# Reading an antibody interface with an SMI1/KNR4 family protein

The target is an SMI1/KNR4 family protein from Bacillales, possibly a single domain of it.

Target sequence: MSWSNYERALILLEQNKEECDFVGERSELLIDKAEKELGIKFSKMYRHFLNSFGAGNFGSQEIYGVLQDDFENSSVPDAIWYTLTERKETGLPDKFLII

Starting antibody Fv, numbered sequentially along each chain: VH: EVQLVESGGGLVQPGGSLRLSCAASGFTFSKYAMNWVRQAPGKGLEWVGEIFTKAVDSTTHYAESVKGRFTISRDDSKNSLYLQMNSLKTEDTAVYYCAREMSVSDVLNGTLTNDGPWGQGTTVTVSS VL: DIVMTQTPLSLSVTPGQPASISCKSSQSVILFGVLTALNWVLQKPGQSPQRLIYEGSNRFSGVPDRFSGSGSGTDFTLKISRVEAEDVGVYYCMQDLDLQTFGQGTKLEIK

Predicted starting complex, target first:
Amino acid sequence: MSWSNYERALILLEQNKEECDFVGERSELLIDKAEKELGIKFSKMYRHFLNSFGAGNFGSQEIYGVLQDDFENSSVPDAIWYTLTERKETGLPDKFLII
Amino acid sequence: EVQLVESGGGLVQPGGSLRLSCAASGFTFSKYAMNWVRQAPGKGLEWVGEIFTKAVDSTTHYAESVKGRFTISRDDSKNSLYLQMNSLKTEDTAVYYCAREMSVSDVLNGTLTNDGPWGQGTTVTVSS
Amino acid sequence: DIVMTQTPLSLSVTPGQPASISCKSSQSVILFGVLTALNWVLQKPGQSPQRLIYEGSNRFSGVPDRFSGSGSGTDFTLKISRVEAEDVGVYYCMQDLDLQTFGQGTKLEIK
């Protein structure tokens, strides 16, 4: 995924922010904890998204991210919770992240 | 005008190494992410990898087929992009193109053209 | 990896007639529901590739308006309203949502 595509997408989200509902900034510590919980390194772009927006919606489109540090008792659109749930229920390989 | 010129191709044995260069002119090289794309004889286009700008730490990404063997680098002071190819295989035989990625500014300003962002290619042949 | 599948792989068209090329991705190429990471590229005989369409439907400057891109999610189409002799070559769709992957290519020839 190119950085310019990511930046362009952010501009489009800002232009339509009335349709957006994001939980807001996540700390580097919380993001590091999320990485450790999944055993996955996040891309630079996904870390920037988590740090800036956290998780949420654009219209009806859910954009999965990090809600809180209690990953096992979280909900949509928490990507950590959803990935852990899919590993447990379907045997999703540990290298995959669901966003 | 925008120009990209690849060089450094040649004949090399399997297991060998080769370094390709891409010389850029006619634009502010440091502002653009860059790609390597290859085309095996009689085949389609295959993305090799990319390198981002210094503003995003010159982060690199690679196709799985070359990961661990190829390294992309850039020198903004020389307007140059590089592809270091190690542990070469016969399936790496191709014409290698460098290509400029779109910038957000170019997209927003409508300044992208269809005739500038790819080089002419340099041929790599990996053969015993 | 996102697999891009083009149909047809070859077209032979009478000059002045329309042409249509389909591109299907193995998963959605829409970033955040707002940005379509789908591109079209042309390689004319003996030439380097050149860009035609970005973000699903936007023409690069200098691309004739007889070229149009459309589609959503996983299904995309490039249309040429009136094929000209200069349009001969191989057309590729390419996604740049997750790494980059090209379709197999569609060769356009003049009858």

All structures and changes in binding described here are computed predictions, and none has been checked by measurement.

## The light-chain CDR-L1 loop and heavy-chain CDR-H3

Light-chain Leu31 rests against the target's Met1 and Ala9, while light-chain Phe32 sits among the target's Tyr6, Ala9, Leu13, Phe49 and Ile63. Do L31V and F32V together tighten or loosen the modelled complex?

They loosen it, so the starting design remains the parent sequence, the one on which the next round builds. The variant cannot be placed reliably on the target. Valine may be too short to reach this hydrophobic surface, though the round does not separate the two mutations.

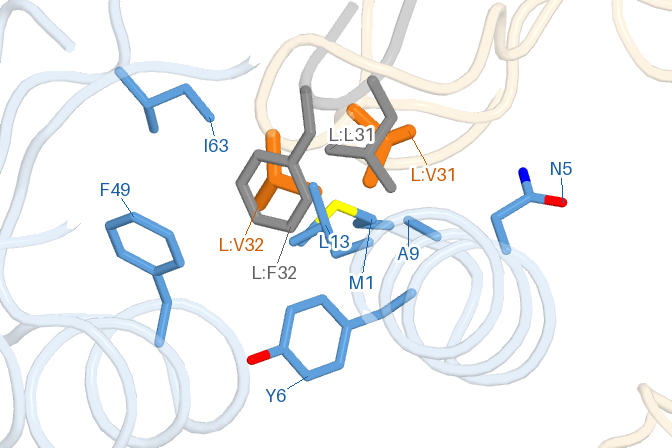
Light-chain L31V and F32V, with old side chains in gray and new ones in orange, near target Met1, Tyr6, Ala9, Leu13, Phe49 and Ile63 in blue. Only one of the repeated predictions is pictured each time, with dashes for its possible hydrogen bonds; a bond that most other predictions lack is treated as absent in the text.

Light-chain Ala37 only grazes the target's Asn5. Would you expect A37L to make the antibody stick better?

Yes, predicted binding improves, and A37L enters the parent sequence. Leucine settles against Asn5, probably filling space that alanine leaves empty. The gain comes despite losses elsewhere: heavy-chain Phe52 leaves target Trp3, and backbone hydrogen bonds disappear between heavy-chain Met102 and target Ser4 and between light-chain Asp96 and target Asn5.

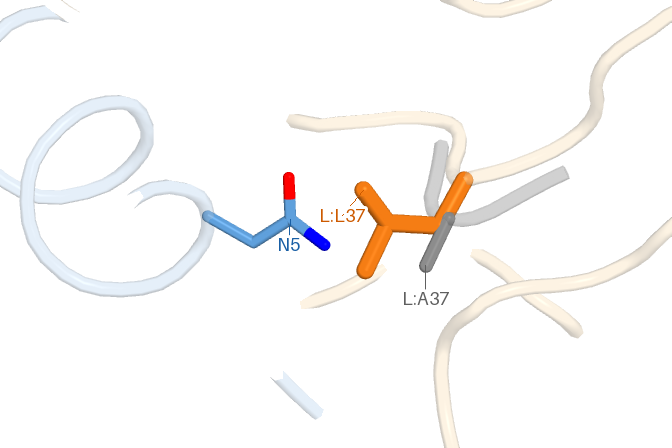
Light-chain A37L beside target Asn5.

Heavy-chain Val104 lies against the target's Glu7 and Arg8, and light-chain Leu35 against its Asn5, Arg8, Ala9 and Leu12. How does combining V104F with L35F alter the interaction?

The predicted interaction is greatly diminished, and both mutations are dropped. No dependable structure emerges to show why. The rings may be too bulky to sit so close to the target's helix, but either one could be responsible.

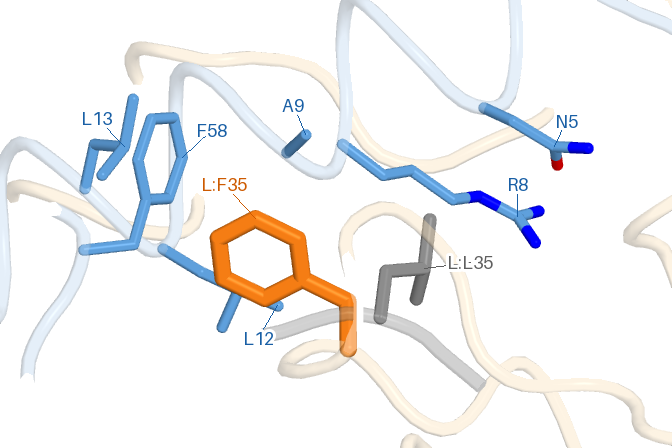
Light-chain L35F with target Asn5, Arg8, Ala9, Leu12, Leu13 and Phe58.

Heavy-chain Ser103 brushes the target's Ser4, and light-chain Phe32 occupies the hydrophobic patch around target Tyr6 and Phe49. Is the complex tighter or looser with S103H and F32Y?

The computed complex is tighter, and both mutations are carried forward. His103 still only skims Ser4, and Tyr32 meets the same residues as phenylalanine. Target Met1 gains contact with light-chain Leu37 but loses its backbone hydrogen bond to light-chain Leu97. This round alone cannot say which mutation helps.

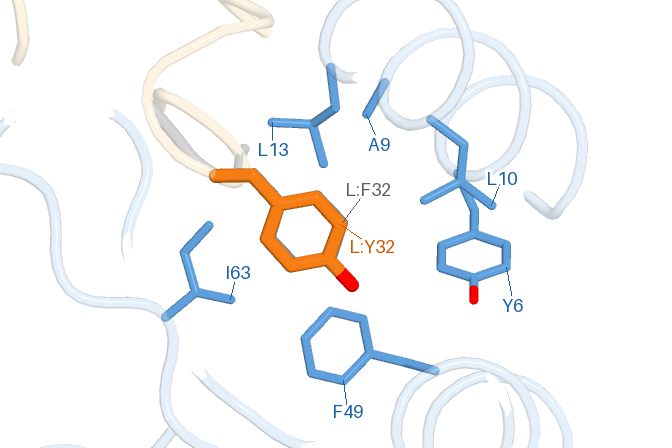
Light-chain F32Y among target Tyr6, Ala9, Leu10, Leu13, Phe49 and Ile63.

## The target's N-terminal end and its hydrophobic patch

Heavy-chain Val56, in CDR-H2, leans on the target's Trp3. Does V56H help the antibody hold on?

Yes, binding is predicted to improve, and His56 joins the parent sequence. It keeps the Trp3 contact, while heavy-chain Phe52 returns to Trp3 and heavy-chain Met102 recovers its backbone hydrogen bond to target Ser4. Light-chain Leu37 lets go of target Met1. A polar side chain may suit this spot, perhaps by letting its neighbours settle more favorably.

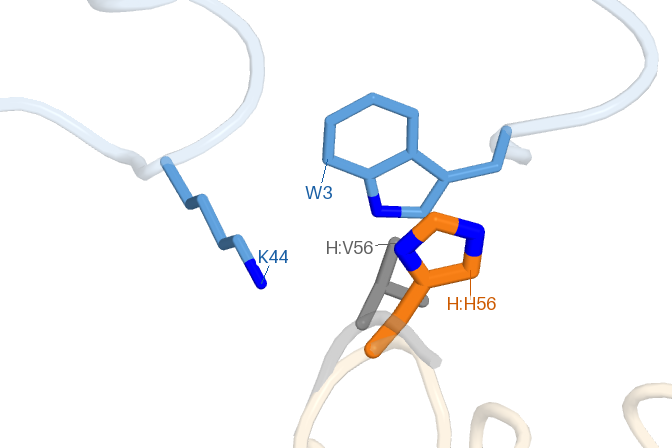
Heavy-chain V56H near target Trp3 and Lys44.

Light-chain Tyr32 touches the target's Tyr6, Ala9, Leu13, Phe49 and Ile63. What happens to the interaction when Y32F removes its hydroxyl?

The modelled interaction is diminished, so tyrosine stays. Phenylalanine keeps the same partners, and light-chain Leu97 even regains its backbone hydrogen bond with target Met1. Because this mutation comes alone, it shows that tyrosine itself contributes, although the contacts do not explain how.

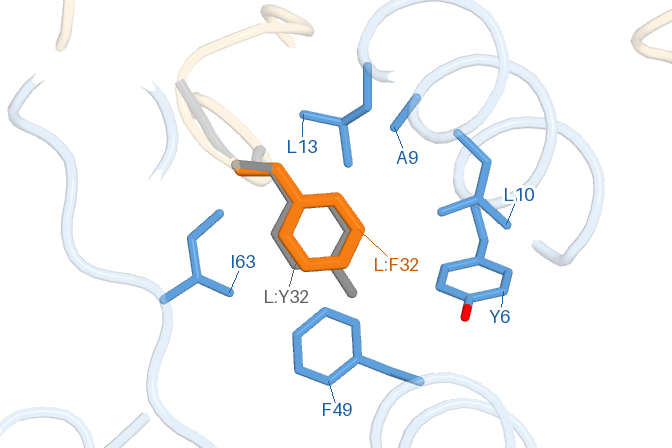
Light-chain Y32F with target Tyr6, Ala9, Leu13, Phe49 and Ile63.

Heavy-chain His56 lies against the target's Trp3. Does H56N, which trades the ring for a small amide, tighten or loosen the complex?

Neither: predicted binding is about the same, and the parent sequence keeps histidine. Asparagine also touches Trp3, which suggests that a ring is unnecessary here. Both side chains are fairly compact and polar, and that may be what matters.

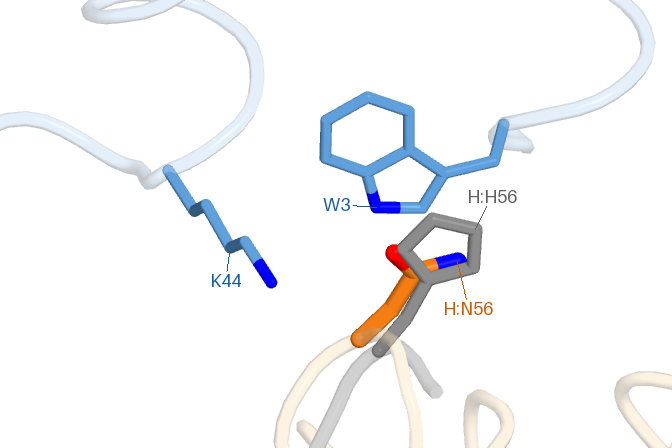
Heavy-chain H56N beside target Trp3 and Lys44.

Heavy-chain Met102, in CDR-H3, makes a backbone hydrogen bond to the target's Ser4. Would M102H make the antibody stick better?

No, computed binding stays roughly where it was, and methionine is retained. Histidine makes the same bond. A contact made through the main chain can survive a change of side chain, which probably accounts for the tolerance.

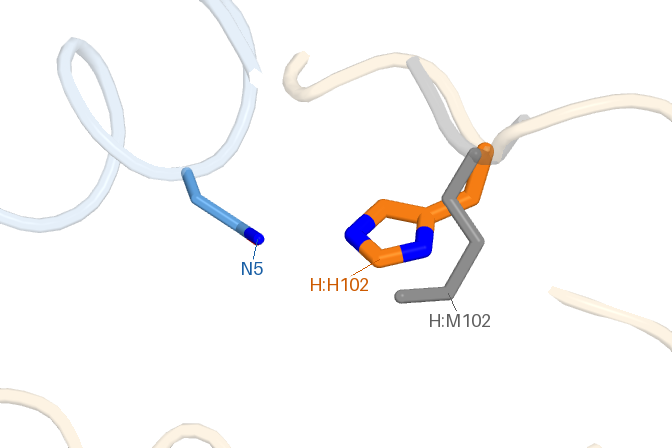
Heavy-chain M102H near target Asn5.

The ring of light-chain Tyr32 spans the target's patch from Tyr6 and Ala9 to Leu13, Phe49 and Ile63. How does Y32V change the interaction?

It is sharply diminished in the prediction, and the parent sequence stands. Valine still reaches Leu13, Phe49 and Ile63 but misses Tyr6 and Ala9. In the heavy chain, Phe52 picks up target Met45 and Met102 loses its bond to target Ser4. A short, branched side chain apparently leaves too much of the patch uncovered.

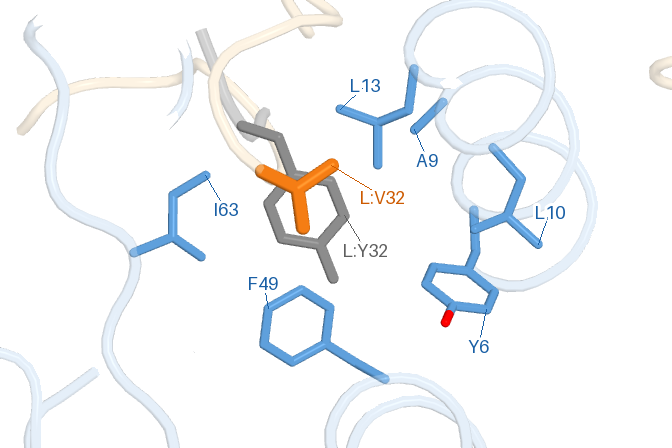
Light-chain Y32V among target Tyr6, Ala9, Leu13, Phe49 and Ile63.

## The helix face beneath CDR-L1

Light-chain Leu35 lies along the target's helix at Asn5, Arg8, Ala9 and Leu12. Will L35E give a tighter or a looser complex?

The modelled complex is much looser, so leucine stays. Glutamate keeps those neighbours and adds a hydrogen bond to the backbone of Ala9, while heavy-chain Met102 loses its bond to target Ser4. The new carboxylate forms no salt bridge with Arg8. Stripping water from a charge beside Ala9 and Leu12 likely costs more than a hydrogen bond repays.

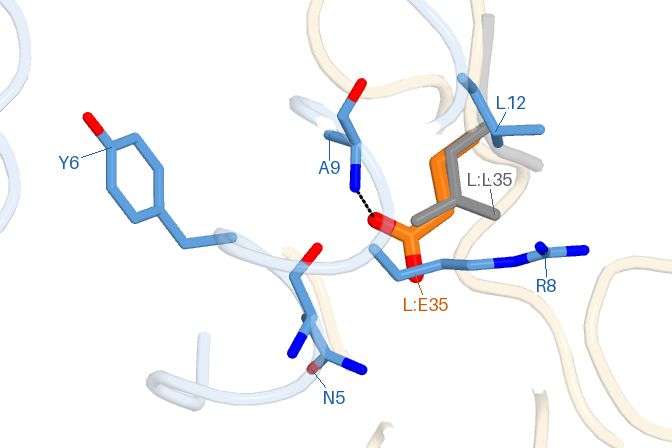
Light-chain L35E against target Asn5, Tyr6, Arg8, Ala9 and Leu12.

Light-chain Tyr32 meets both the aromatic target residues Tyr6 and Phe49 and the aliphatic Ala9, Leu13 and Ile63. Does Y32L improve the antibody's grip?

No, predicted binding gets worse, and tyrosine is kept. Leucine holds Tyr6, Leu13 and Phe49 but gives up Ala9 and Ile63. The penalty is smaller than with valine, consistent with a site that rewards reach and shape as well as hydrophobicity.

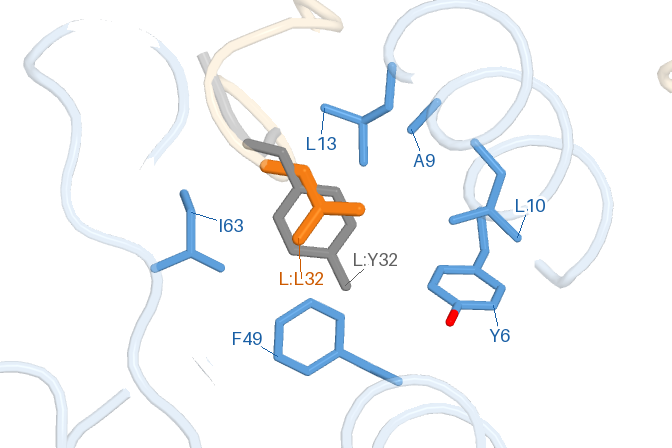
Light-chain Y32L with target Tyr6, Ala9, Leu13, Phe49 and Ile63.

## Heavy-chain CDR-H2 around target Trp3

Heavy-chain His56 has the target's Trp3 as its partner. How does H56M, with its flexible, nonpolar side chain, affect the interaction?

The computed interaction is diminished, and the mutation is set aside. Methionine touches Trp3 and extends to target Lys44, but heavy-chain Phe52 loses Trp3 and heavy-chain Met102 loses its bond to target Ser4. The extra reach may come at the expense of the surrounding fit.

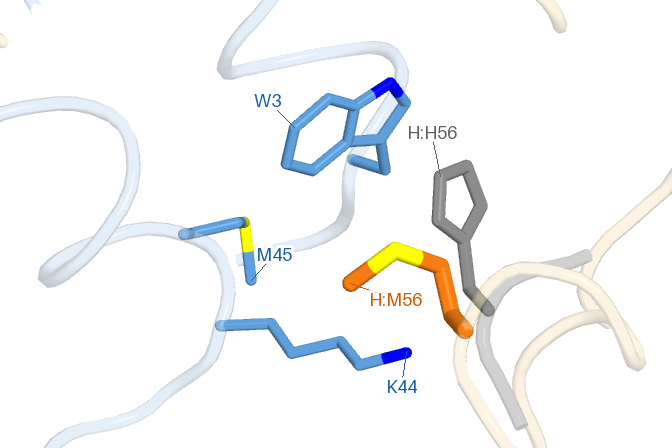
Heavy-chain H56M near target Trp3, Lys44 and Met45.

Heavy-chain Phe52 covers the target's Ser2 and Trp3. Does F52L tighten the complex or loosen it?

It is predicted to loosen it, so phenylalanine remains. Leucine loses Ser2 and makes only glancing contact with Trp3. The broad, flat ring is probably needed to bridge the distance to this end of the target.

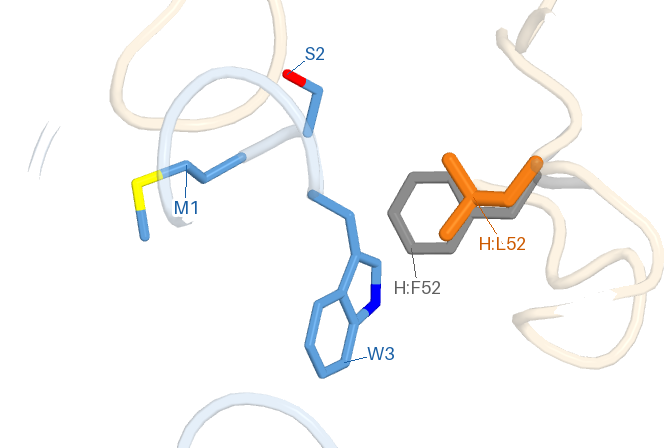
Heavy-chain F52L beside target Met1, Ser2 and Trp3.

Heavy-chain His56 presents a polar ring to the target's Trp3. Would the larger, nonpolar ring of H56F stick better?

No, modelled binding worsens, and histidine stays. Phenylalanine still contacts Trp3, but the bond from heavy-chain Met102 to target Ser4 is lost. That bond is present with histidine or asparagine at position 56 and absent with valine, methionine or phenylalanine, hinting that compact polar residues support a better arrangement of the heavy-chain loops.

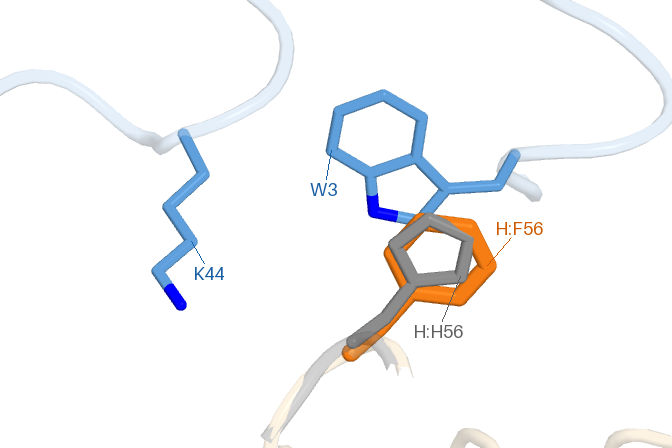
Heavy-chain H56F with target Trp3 and Lys44.

## Either side of light-chain Tyr32

Light-chain Gly33 is only just in reach of the target's Phe58 and Gln61. What does G33R do to the interaction?

The predicted interaction is diminished, and glycine is retained. Arginine lies across target Phe58, Gln61 and Ile63 and hydrogen-bonds to the backbone of target Glu62, while heavy-chain Phe52 gains target Met45. However, light-chain Tyr32 loses target Ala9. The loop may depend on glycine's small size or backbone freedom to seat that tyrosine.

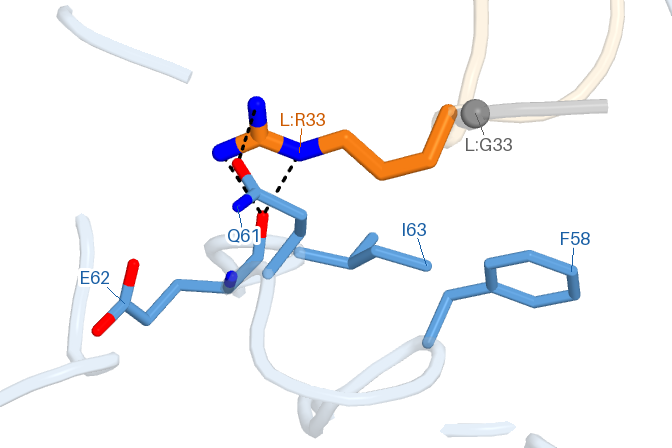
Light-chain G33R near target Phe58, Gln61, Glu62 and Ile63.

Light-chain Leu31 nestles against the target's Met1 and Ala9. Does L31D leave the complex tighter or looser?

The computed complex is far looser, and the parent sequence is unchanged. The variant's position is too uncertain to assign contacts. A short, charged side chain is plausibly a poor match for these nonpolar partners.

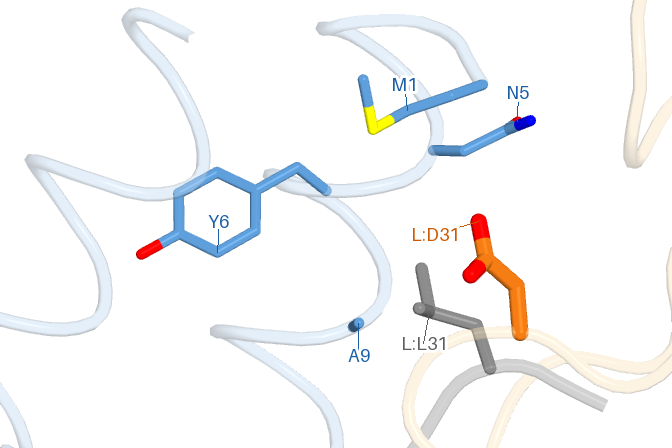
Light-chain L31D with target Met1, Asn5, Tyr6 and Ala9.

## The interface as a whole

The best design carries light-chain A37L and F32Y with heavy-chain V56H and S103H, the last of which is never tested alone. It is predicted to bind far better than the starting design, and its interface is modelled with confidence.

Its sequence: VH: EVQLVESGGGLVQPGGSLRLSCAASGFTFSKYAMNWVRQAPGKGLEWVGEIFTKAHDSTTHYAESVKGRFTISRDDSKNSLYLQMNSLKTEDTAVYYCAREMHVSDVLNGTLTNDGPWGQGTTVTVSS VL: DIVMTQTPLSLSVTPGQPASISCKSSQSVILYGVLTLLNWVLQKPGQSPQRLIYEGSNRFSGVPDRFSGSGSGTDFTLKISRVEAEDVGVYYCMQDLDLQTFGQGTKLEIK

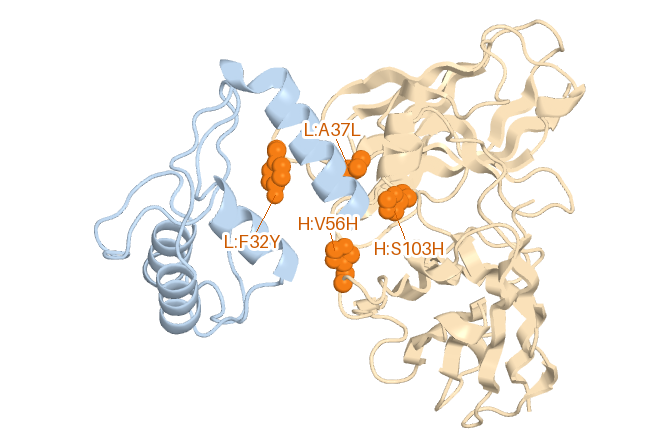
The whole final complex, with the target in pale blue, the antibody in pale orange and the side chains that differ from the start as orange spheres.

The predictions favor a largely hydrophobic CDR-L1 fitted against the target's N-terminal helix and the adjoining patch. Light-chain position 32 does best with tyrosine, worse with phenylalanine or leucine, and much worse with valine. Of the residues tried, leucine is preferred at light-chain positions 31, 35 and 37, and glycine at 33.

Around target Trp3, they favor phenylalanine at heavy-chain position 52 and a compact polar residue, histidine or asparagine, at 56. Heavy-chain position 102 bonds through its backbone and accepts methionine or histidine. Modelled salt bridges join heavy-chain Asp57 to target Lys44 and light-chain Glu55 to target Arg8, though no round tests them.

The predictions argue against acidic residues at light-chain 31 or 35, smaller side chains at light-chain 32 or heavy-chain 52, nonpolar ones at heavy-chain 56, and paired phenylalanines at heavy-chain 104 and light-chain 35. They also favor preserving the existing fit over reaching for extra contacts, since light-chain L35E and G33R and heavy-chain H56M all make new ones and still weaken predicted binding.